# Mutating an antibody Fv against Spore coat protein Z

The target is Spore coat protein Z from Psychrobacillus insolitus: MNAMKNSICEALHELKIFQDILTDYPNKYFGNLLSKIIDINTIPFSLITMSGGHMSQFDMEEDFETSYFRIESVDRTKGHVVISLLRPLDLEGNITNSRGHLFRLEKTDKIKTIDVSLISAVQPLTIELLKRNIIIEPKW

The starting Fv, numbered sequentially along each chain: VH: QVQLKESGPGLVAPSQSLSITCTVSGFSLTNPTMNWIRQPPGKGLEWLGMISSRGTTSYNSALKSRLSITKDNSKSQVFLKMNSLQTDDTARYYCARPDEDLYNDDYLHYWGQGTLVTVSA VL: DIQMTQTTSSLSASLGDRVTISCRASHDIGDYGNWYQQKPDGTLKLLIYYVKVLASGVPSRFSGSGSGTDYSLTISNLEQEDVATYFCQQRKRYSWTFGGGTKLEIK

Predicted structure:
Amino acid sequence: MNAMKNSICEALHELKIFQDILTDYPNKYFGNLLSKIIDINTIPFSLITMSGGHMSQFDMEEDFETSYFRIESVDRTKGHVVISLLRPLDLEGNITNSRGHLFRLEKTDKIKTIDVSLISAVQPLTIELLKRNIIIEPKW
Amino acid sequence: QVQLKESGPGLVAPSQSLSITCTVSGFSLTNPTMNWIRQPPGKGLEWLGMISSRGTTSYNSALKSRLSITKDNSKSQVFLKMNSLQTDDTARYYCARPDEDLYNDDYLHYWGQGTLVTVSA
Amino acid sequence: DIQMTQTTSSLSASLGDRVTISCRASHDIGDYGNWYQQKPDGTLKLLIYYVKVLASGVPSRFSGSGSGTDYSLTISNLEQEDVATYFCQQRKRYSWTFGGGTKLEIK
């Protein structure tokens, strides 16, 4: 338990560092235009619980369920990870919790704190799931 | 220190409306989700509904048509209104909120002491 | 809605005993179960969230377990202050629901 908890905390910490590197990439010459076109500051991930399933979180305010998260912080002293929920959408823009219908993930301001002792594995996902929109909109 | 205190009418006649106030201190209502729960005498707990920091509400589906939750951030008060009371609405009514350290609204860490409301002719 | 059933409404045990309180959900609630303690004066507090995580300030003699539809709260080394009614609660989806409660007494 302690060895697995330390390993999971380390993995989450490394994920946060890698995500922060994406945010800090020297991209100042593209400025606000690039940030409005794509969001490259998020590495989506899933969590596997100690019972072996995908961790799922539910937001009561917007009434959606998701297994896809963004890391916000790791508190190694308390053994907590702070995550934000990513809204899972199909091609029609409807909520889907089927991996086969998942088209894109949408950032939200919904925060959860998870005790790391509940986590057996961290599963990073492709950043392409956050980029599946029209990058350049035609102005008619 | 986080404190919650419910105040209500005590005795209400059937078919009337119930109004209960939860007065809070030690925190700003702009931050947490606030919840209402009741307990009929000798029975278990029943979640009634909640109001988010932004003022969005969600209600127990069985009671939704009779419930209204509002708040006044400047007065540090959350309000529960329930219409068309019947005798089986007799219960102790509680307000509750999640822990501030665990940015979650999924469980209820701080509770008021509850206020008894009796619905009787 | 998801129903939570605590078939044991009352339980008597001796100081120092190990007791287990059971709760069954009508549907799979996964990791989304909580436990609350209600003291005889009506005061409520959170004991356990996410099935097995102790809330802040809760003694380590309390533990939770379960998966799917079957959940339990275990109290090791029972103390006088543990005289209370214990409620399970689901927080998965829809309206949140509580079990009927299990009253624990010291004999």

All structures and binding effects here are model predictions, not experimental findings.

## CDR-H2 and target Glu61

The first mutant is heavy Arg54Lys + Thr56Lys. Both original residues rest against target Glu61, with which Arg54 forms a salt bridge. The pair is predicted to boost binding and becomes the parent. Lys54 trades the salt bridge for a hydrogen bond from its backbone, while Lys56 reaches the backbone of target Met60 and Glu61. Long, flexible donors probably suit this acidic loop.

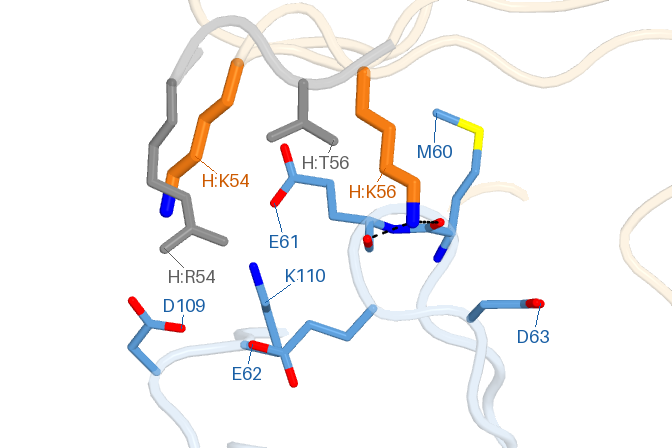
Heavy Arg54Lys + Thr56Lys near target Met60, Glu61 and Lys110, with old side chains gray, new ones orange and target residues blue. Only one of the repeated predictions is pictured each time, with dashes for its possible hydrogen bonds; the text goes by what most predictions agree on, which may be fewer bonds.

Next comes heavy Ser52Trp + Ser58Asn + Tyr103Phe. Ser52 hydrogen-bonds to target Glu61, while Ser58 and Tyr103 graze target Met60 and Thr113, respectively. Predicted binding diminishes sharply, and the mutant cannot be placed reliably. Tryptophan may crowd a spot suited to a small hydroxyl, though the other mutations could contribute.

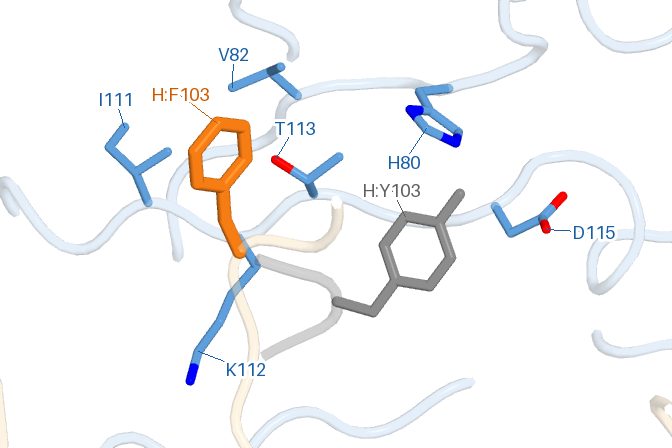
Heavy Tyr103Phe, overlaid on the parent's pose, near target Ile111, Lys112 and Thr113.

In heavy Ser53Trp + Tyr103Ala + light Tyr32Phe, the heavy positions only brush target Glu61 and Thr113, but light Tyr32 lies against target Ser56 and hydrogen-bonds to its backbone. The combination is predicted to diminish binding, and its placement is uncertain. Phenylalanine cannot make that bond, which is one plausible cause.

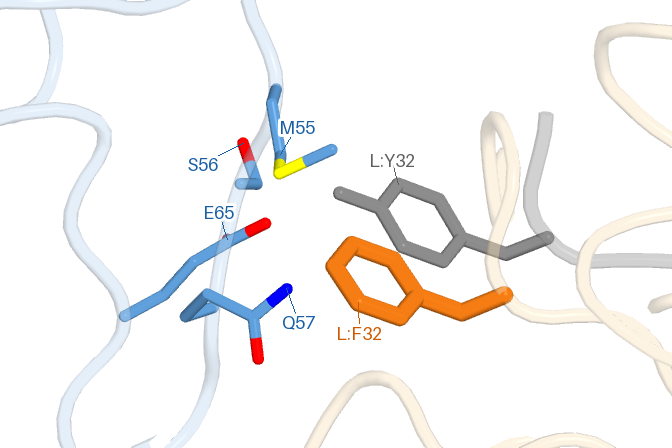
Light Tyr32Phe near target Met55, Ser56 and Gln57.

## The light chain at target Leu118 and Ser56

Light Tyr49Asp + Tyr50Asp replaces two rings: framework Tyr49 skims target Asp115 and Leu118, and Tyr50 leans on Leu118. A large drop in binding is predicted, with no dependable pose. Carboxylates probably fit poorly beside a leucine and another aspartate.

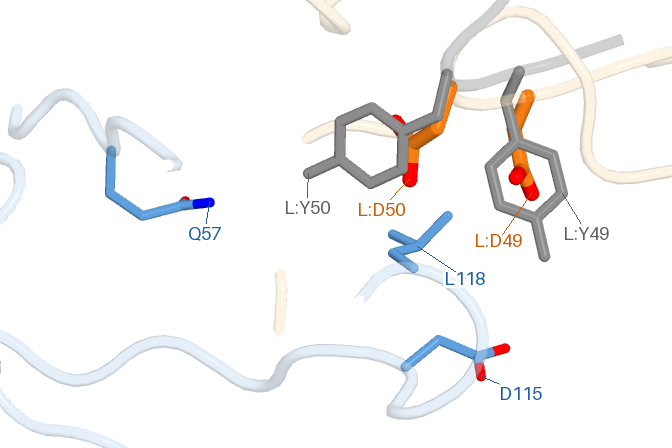
Light Tyr49Asp + Tyr50Asp near target Gln57, Asp115 and Leu118.

Heavy Ile51Leu + light Asp31Ser + Tyr50Met follows. Heavy Ile51 has no lasting target contact, light Asp31 hydrogen-bonds to target Thr49 and Ser51, and light Tyr50 covers Leu118. This set is predicted to diminish binding greatly, leaving the pose unresolved. Methionine may be a poor substitute for the flat ring, but the mutations cannot be separated.

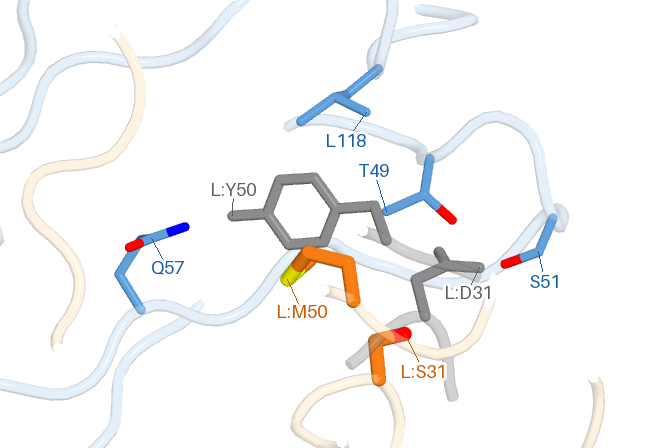
Light Asp31Ser + Tyr50Met near target Thr49, Ser51 and Leu118.

Light Tyr32Phe + Arg91Leu removes the hydroxyl bonded to target Ser56, plus an arginine with no regular target partner. Binding is predicted to diminish, and no trustworthy pose emerges. The similar result with the earlier Phe32 mutant suggests that the hydroxyl matters, without proving it.

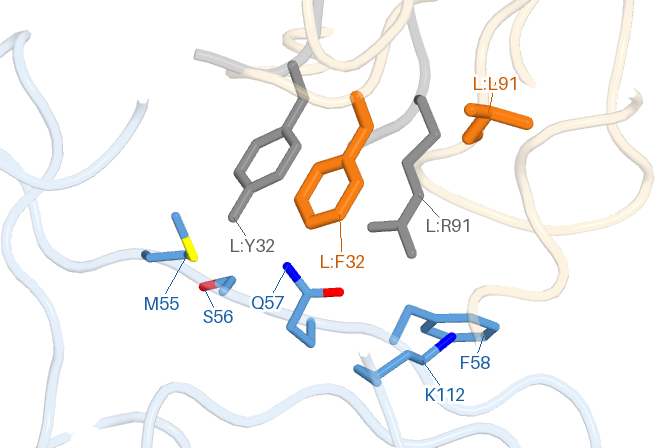
Light Tyr32Phe + Arg91Leu near target Ser56, Gln57 and Phe58.

## The CDR3 loops at target Phe58 and Lys112

With heavy Ser53Lys + light Tyr94Pro, the residues replaced are a serine at the edge of target Glu61 and a tyrosine against target Phe58 and Asp63. Predicted binding stays about level, so the parent is kept. Pro94 still meets Phe58, and light Lys92 gains a salt bridge to target Glu65, perhaps offsetting the lost Asp63 contact.

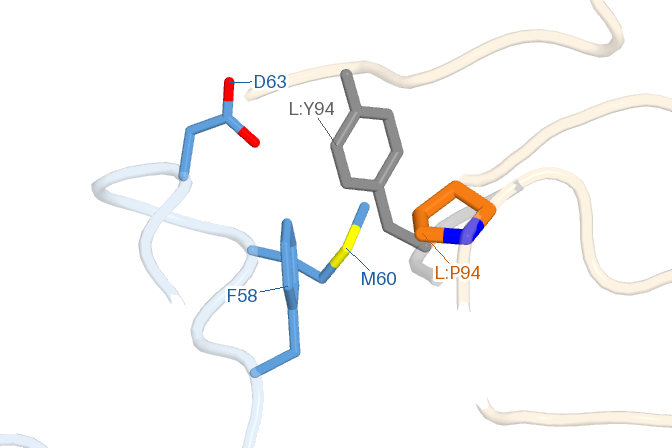
Light Tyr94Pro near target Phe58, Met60 and Asp63.

The next mutant is heavy Asn104Gln + Tyr107Phe + light Lys92Leu + Tyr94Ser. Heavy Asn104 hydrogen-bonds to the backbone of target Thr113 and light Tyr94 touches Phe58 and Asp63; the other two have no stable contacts. Little change in binding is predicted, and the parent stays. Gln104 loses the bond and Ser94 keeps only Phe58, so the lost contacts seem dispensable in this parent.

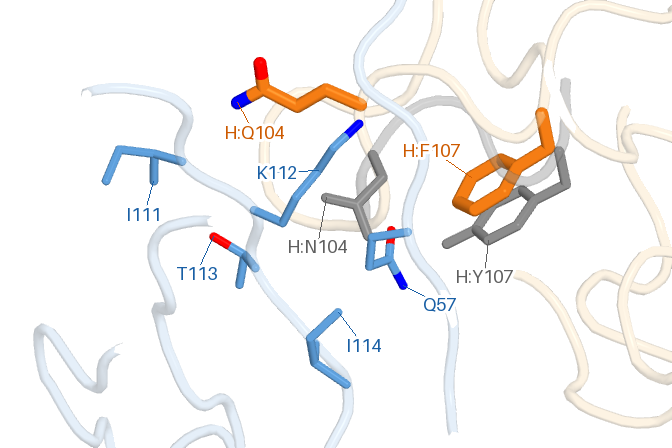
Heavy Asn104Gln + Tyr107Phe near target Lys112, Thr113 and Ile114.

Heavy Ile51Met + Asp105Asn alters an isoleucine that does not engage the target and an aspartate just within reach of target Lys112. It is predicted to diminish binding severely, with no convincing placement. Such sparse contacts do not explain this, though lost charge attraction or a reshaped CDR-H2 could.

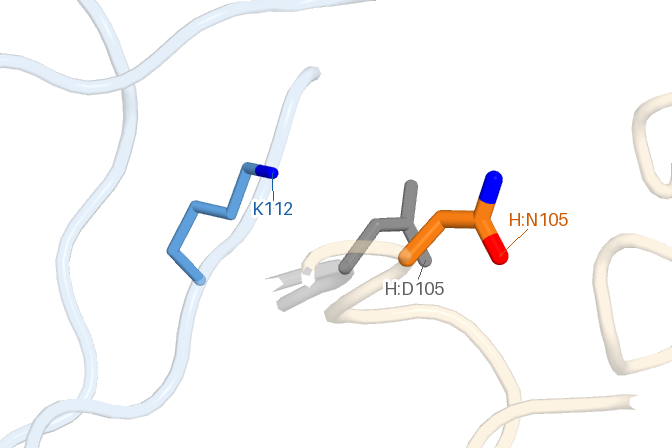
Heavy Asp105Asn near target Lys112.

## CDR-L1 and target Thr49

Light Gly30Asp + Asp31Ile changes a glycine without target contacts and the aspartate bonded to target Thr49 and Ser51. The prediction is a boost in binding, making this the parent. Asp30 takes over hydrogen bonding to Thr49, while Ile31 nestles against Thr49 and Leu118. Shifting the acid along apparently preserves a polar anchor while adding hydrophobic contact, outweighing lost contacts at heavy Lys56 and light Val53.

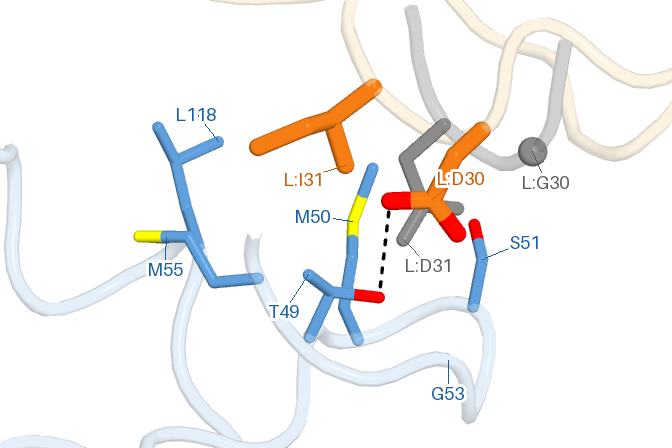
Light Gly30Asp + Asp31Ile near target Thr49, Ser51 and Leu118.

## Target strand Ile111 to Asp115 and the patch around Asp63

In heavy Tyr103Ser + light Val53Leu + Arg91Lys, heavy Tyr103 starts against target Ile111, light Val53 hardly reaches Asp115 and Leu118, and light Arg91 now touches Phe58. Together they are predicted to boost binding greatly, and all are carried forward. Ser103 hydrogen-bonds to target Lys112 through its own backbone and also to the backbone of Thr113. Leu53 settles onto Asp115 and Leu118, while Lys91 mostly withdraws from Phe58. A closer approach by CDR-H3 and leucine's longer reach may both help, although smallness at 103 did not ensure a gain in the earlier alanine mutant.

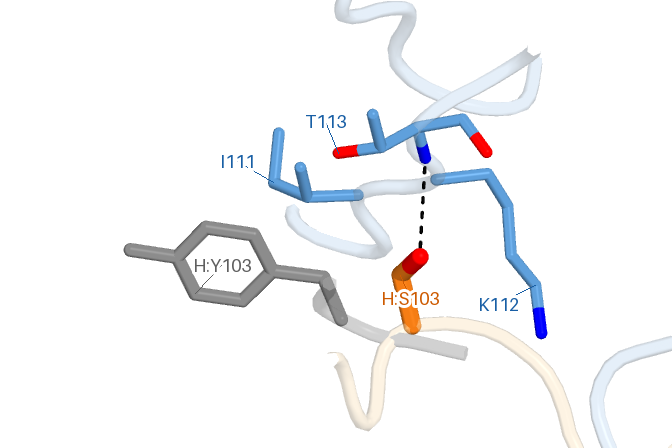
Heavy Tyr103Ser near target Ile111, Lys112 and Thr113.

Heavy Ser103Gly + Asn104Gln + light Tyr94Pro is built on that parent. Heavy Ser103 holds target Lys112 and Thr113, and Asn104 is now unengaged. Light Tyr94 lies on target Phe58 and Met60 and hydrogen-bonds to Asp63. Predicted binding diminishes. Gly103 keeps the backbone bond and Gln104 reaches Thr113, but Pro94 leaves the target and light Arg93 loses Phe58 and Asp63. The cost probably lies in CDR-L3.

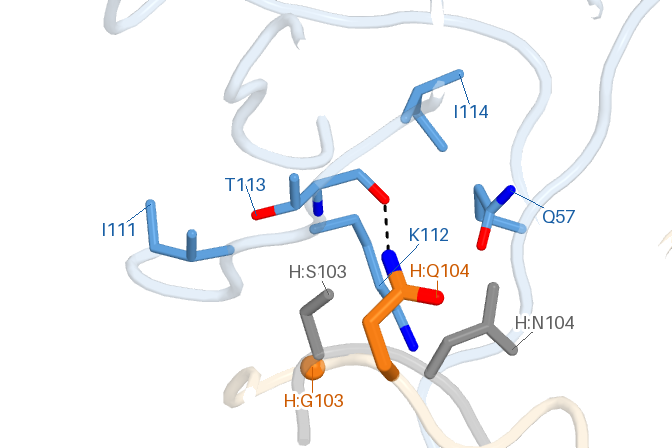
Heavy Ser103Gly + Asn104Gln near target Ile111, Lys112 and Thr113.

Heavy Asn104Gln + light Tyr94Pro changes the same idle asparagine and well-connected tyrosine, leaving heavy Ser103 in place. This too is predicted to diminish binding. Neither new residue holds the target, and light Arg93 sheds the same contacts. Proline was tolerated earlier, so Tyr94 seems to matter more now that it bonds to Asp63 and covers Met60.

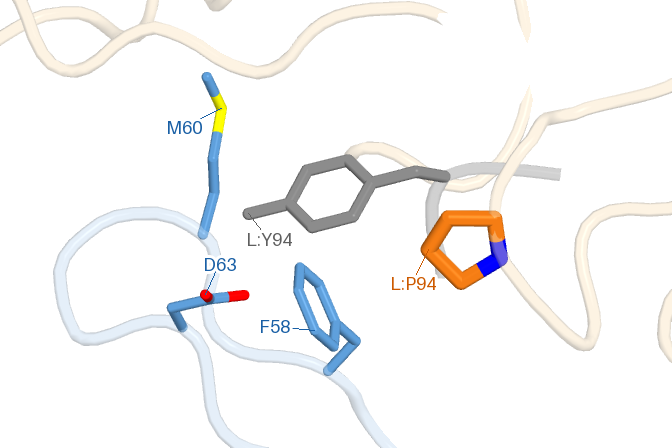
Light Tyr94Pro beside target Phe58, Met60 and Asp63.

Heavy Asn104Gln + light Arg93Gly pairs that asparagine change with removal of an arginine that touches target Phe58 and Glu65 and forms a salt bridge with Asp63. Binding is predicted to be essentially unchanged, and the parent remains. Gly93 makes no lasting contact, while Gln104 takes over from heavy Ser103 in bonding to the Thr113 backbone. The salt bridge appears expendable, which further implicates Pro94 in the preceding losses.

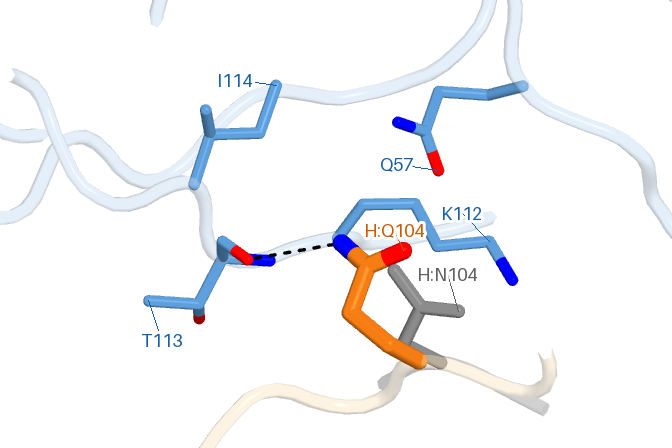
Heavy Asn104Gln near target Lys112, Thr113 and Ile114.

Heavy Ser103Gly + light Arg93Gly strips the side chains from the serine at target Lys112 and Thr113 and the arginine at Asp63. Predicted binding holds steady, so neither is adopted. Both glycines only skim the target, while light Tyr94 leans on Asp63 instead of Met60. The contacts do not show why these losses cost so little.

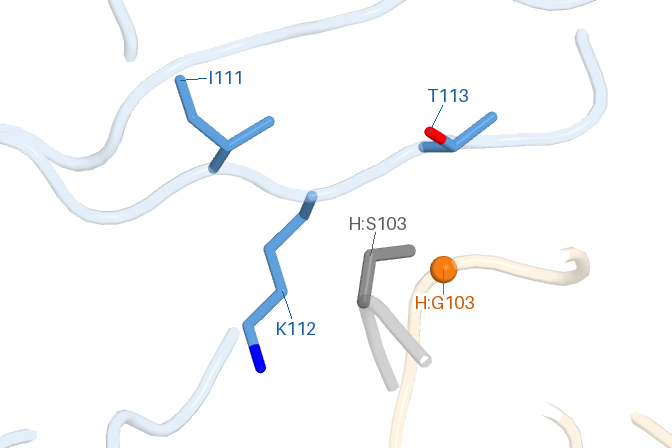
Heavy Ser103Gly near target Ile111, Lys112 and Thr113.

Heavy Ser53Lys + Ser58Ala + Ser103Gly + Asn104Gln changes serines at the fringes of target Glu61 and Met60, the serine bonded to Lys112 and Thr113, and the unengaged asparagine. It is predicted to boost binding and replaces the parent. The Lys53 backbone bonds to Glu61, Ala58 remains peripheral, Gly103 keeps its bond to Lys112, and Gln104 bonds to the Thr113 backbone. Heavy Leu102 also pairs backbone to backbone with Thr113. Glycine's flexibility may help the loop line up with this strand, but no single mutation can be credited.

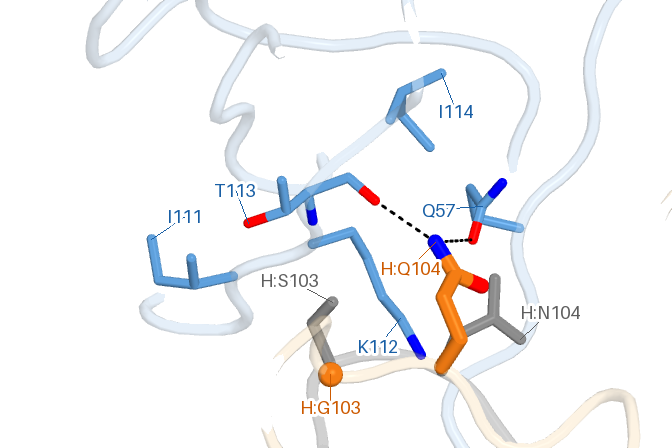
Heavy Ser103Gly + Asn104Gln beside target Lys112, Thr113 and Ile114.

## The whole interface

That last mutant is the best overall, with a confidently modelled interface and far stronger predicted binding than the start: VH: QVQLKESGPGLVAPSQSLSITCTVSGFSLTNPTMNWIRQPPGKGLEWLGMISKKGKTAYNSALKSRLSITKDNSKSQVFLKMNSLQTDDTARYYCARPDEDLGQDDYLHYWGQGTLVTVSA VL: DIQMTQTTSSLSASLGDRVTISCRASHDIDIYGNWYQQKPDGTLKLLIYYVKLLASGVPSRFSGSGSGTDYSLTISNLEQEDVATYFCQQKKRYSWTFGGGTKLEIK

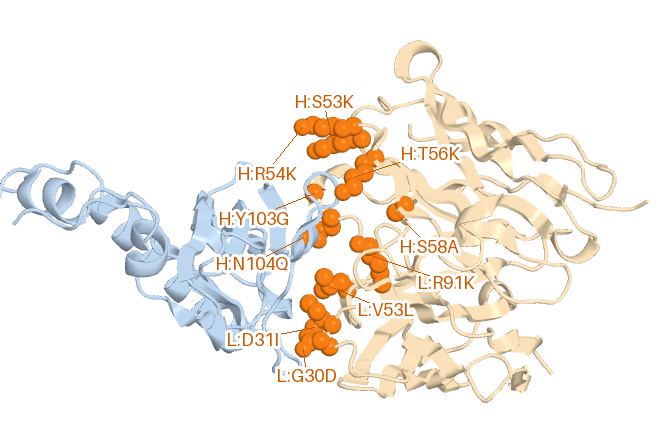
The final complex, with the target pale blue, the Fv pale orange and side chains that differ from the start as orange spheres.

At target Met60 and Glu61, the predictions favor a small hydroxyl at heavy 52 and lysines at heavy 53, 54 and 56. Along target Lys112 and Thr113, they favor backbone hydrogen bonding from heavy 102 to 104, with serine or glycine at 103. On the light chain, they favor an acid at 30 for target Thr49, and Ile31, Tyr50 and Leu53 around target Leu118. Tyrosines at light 32 and 94 supply hydrogen bonds to target Ser56 and Asp63, whereas the side chain of light Arg93 looks optional.

The predictions disfavor acids at light 49 and 50, loss of the light Tyr32 hydroxyl, and proline at light 94 once that tyrosine is fully engaged. Tryptophan at heavy 52 or 53 and changes to heavy Ile51 or Asp105 also look risky. All of these warnings come from combined mutations, so the blame on any one position is an inference.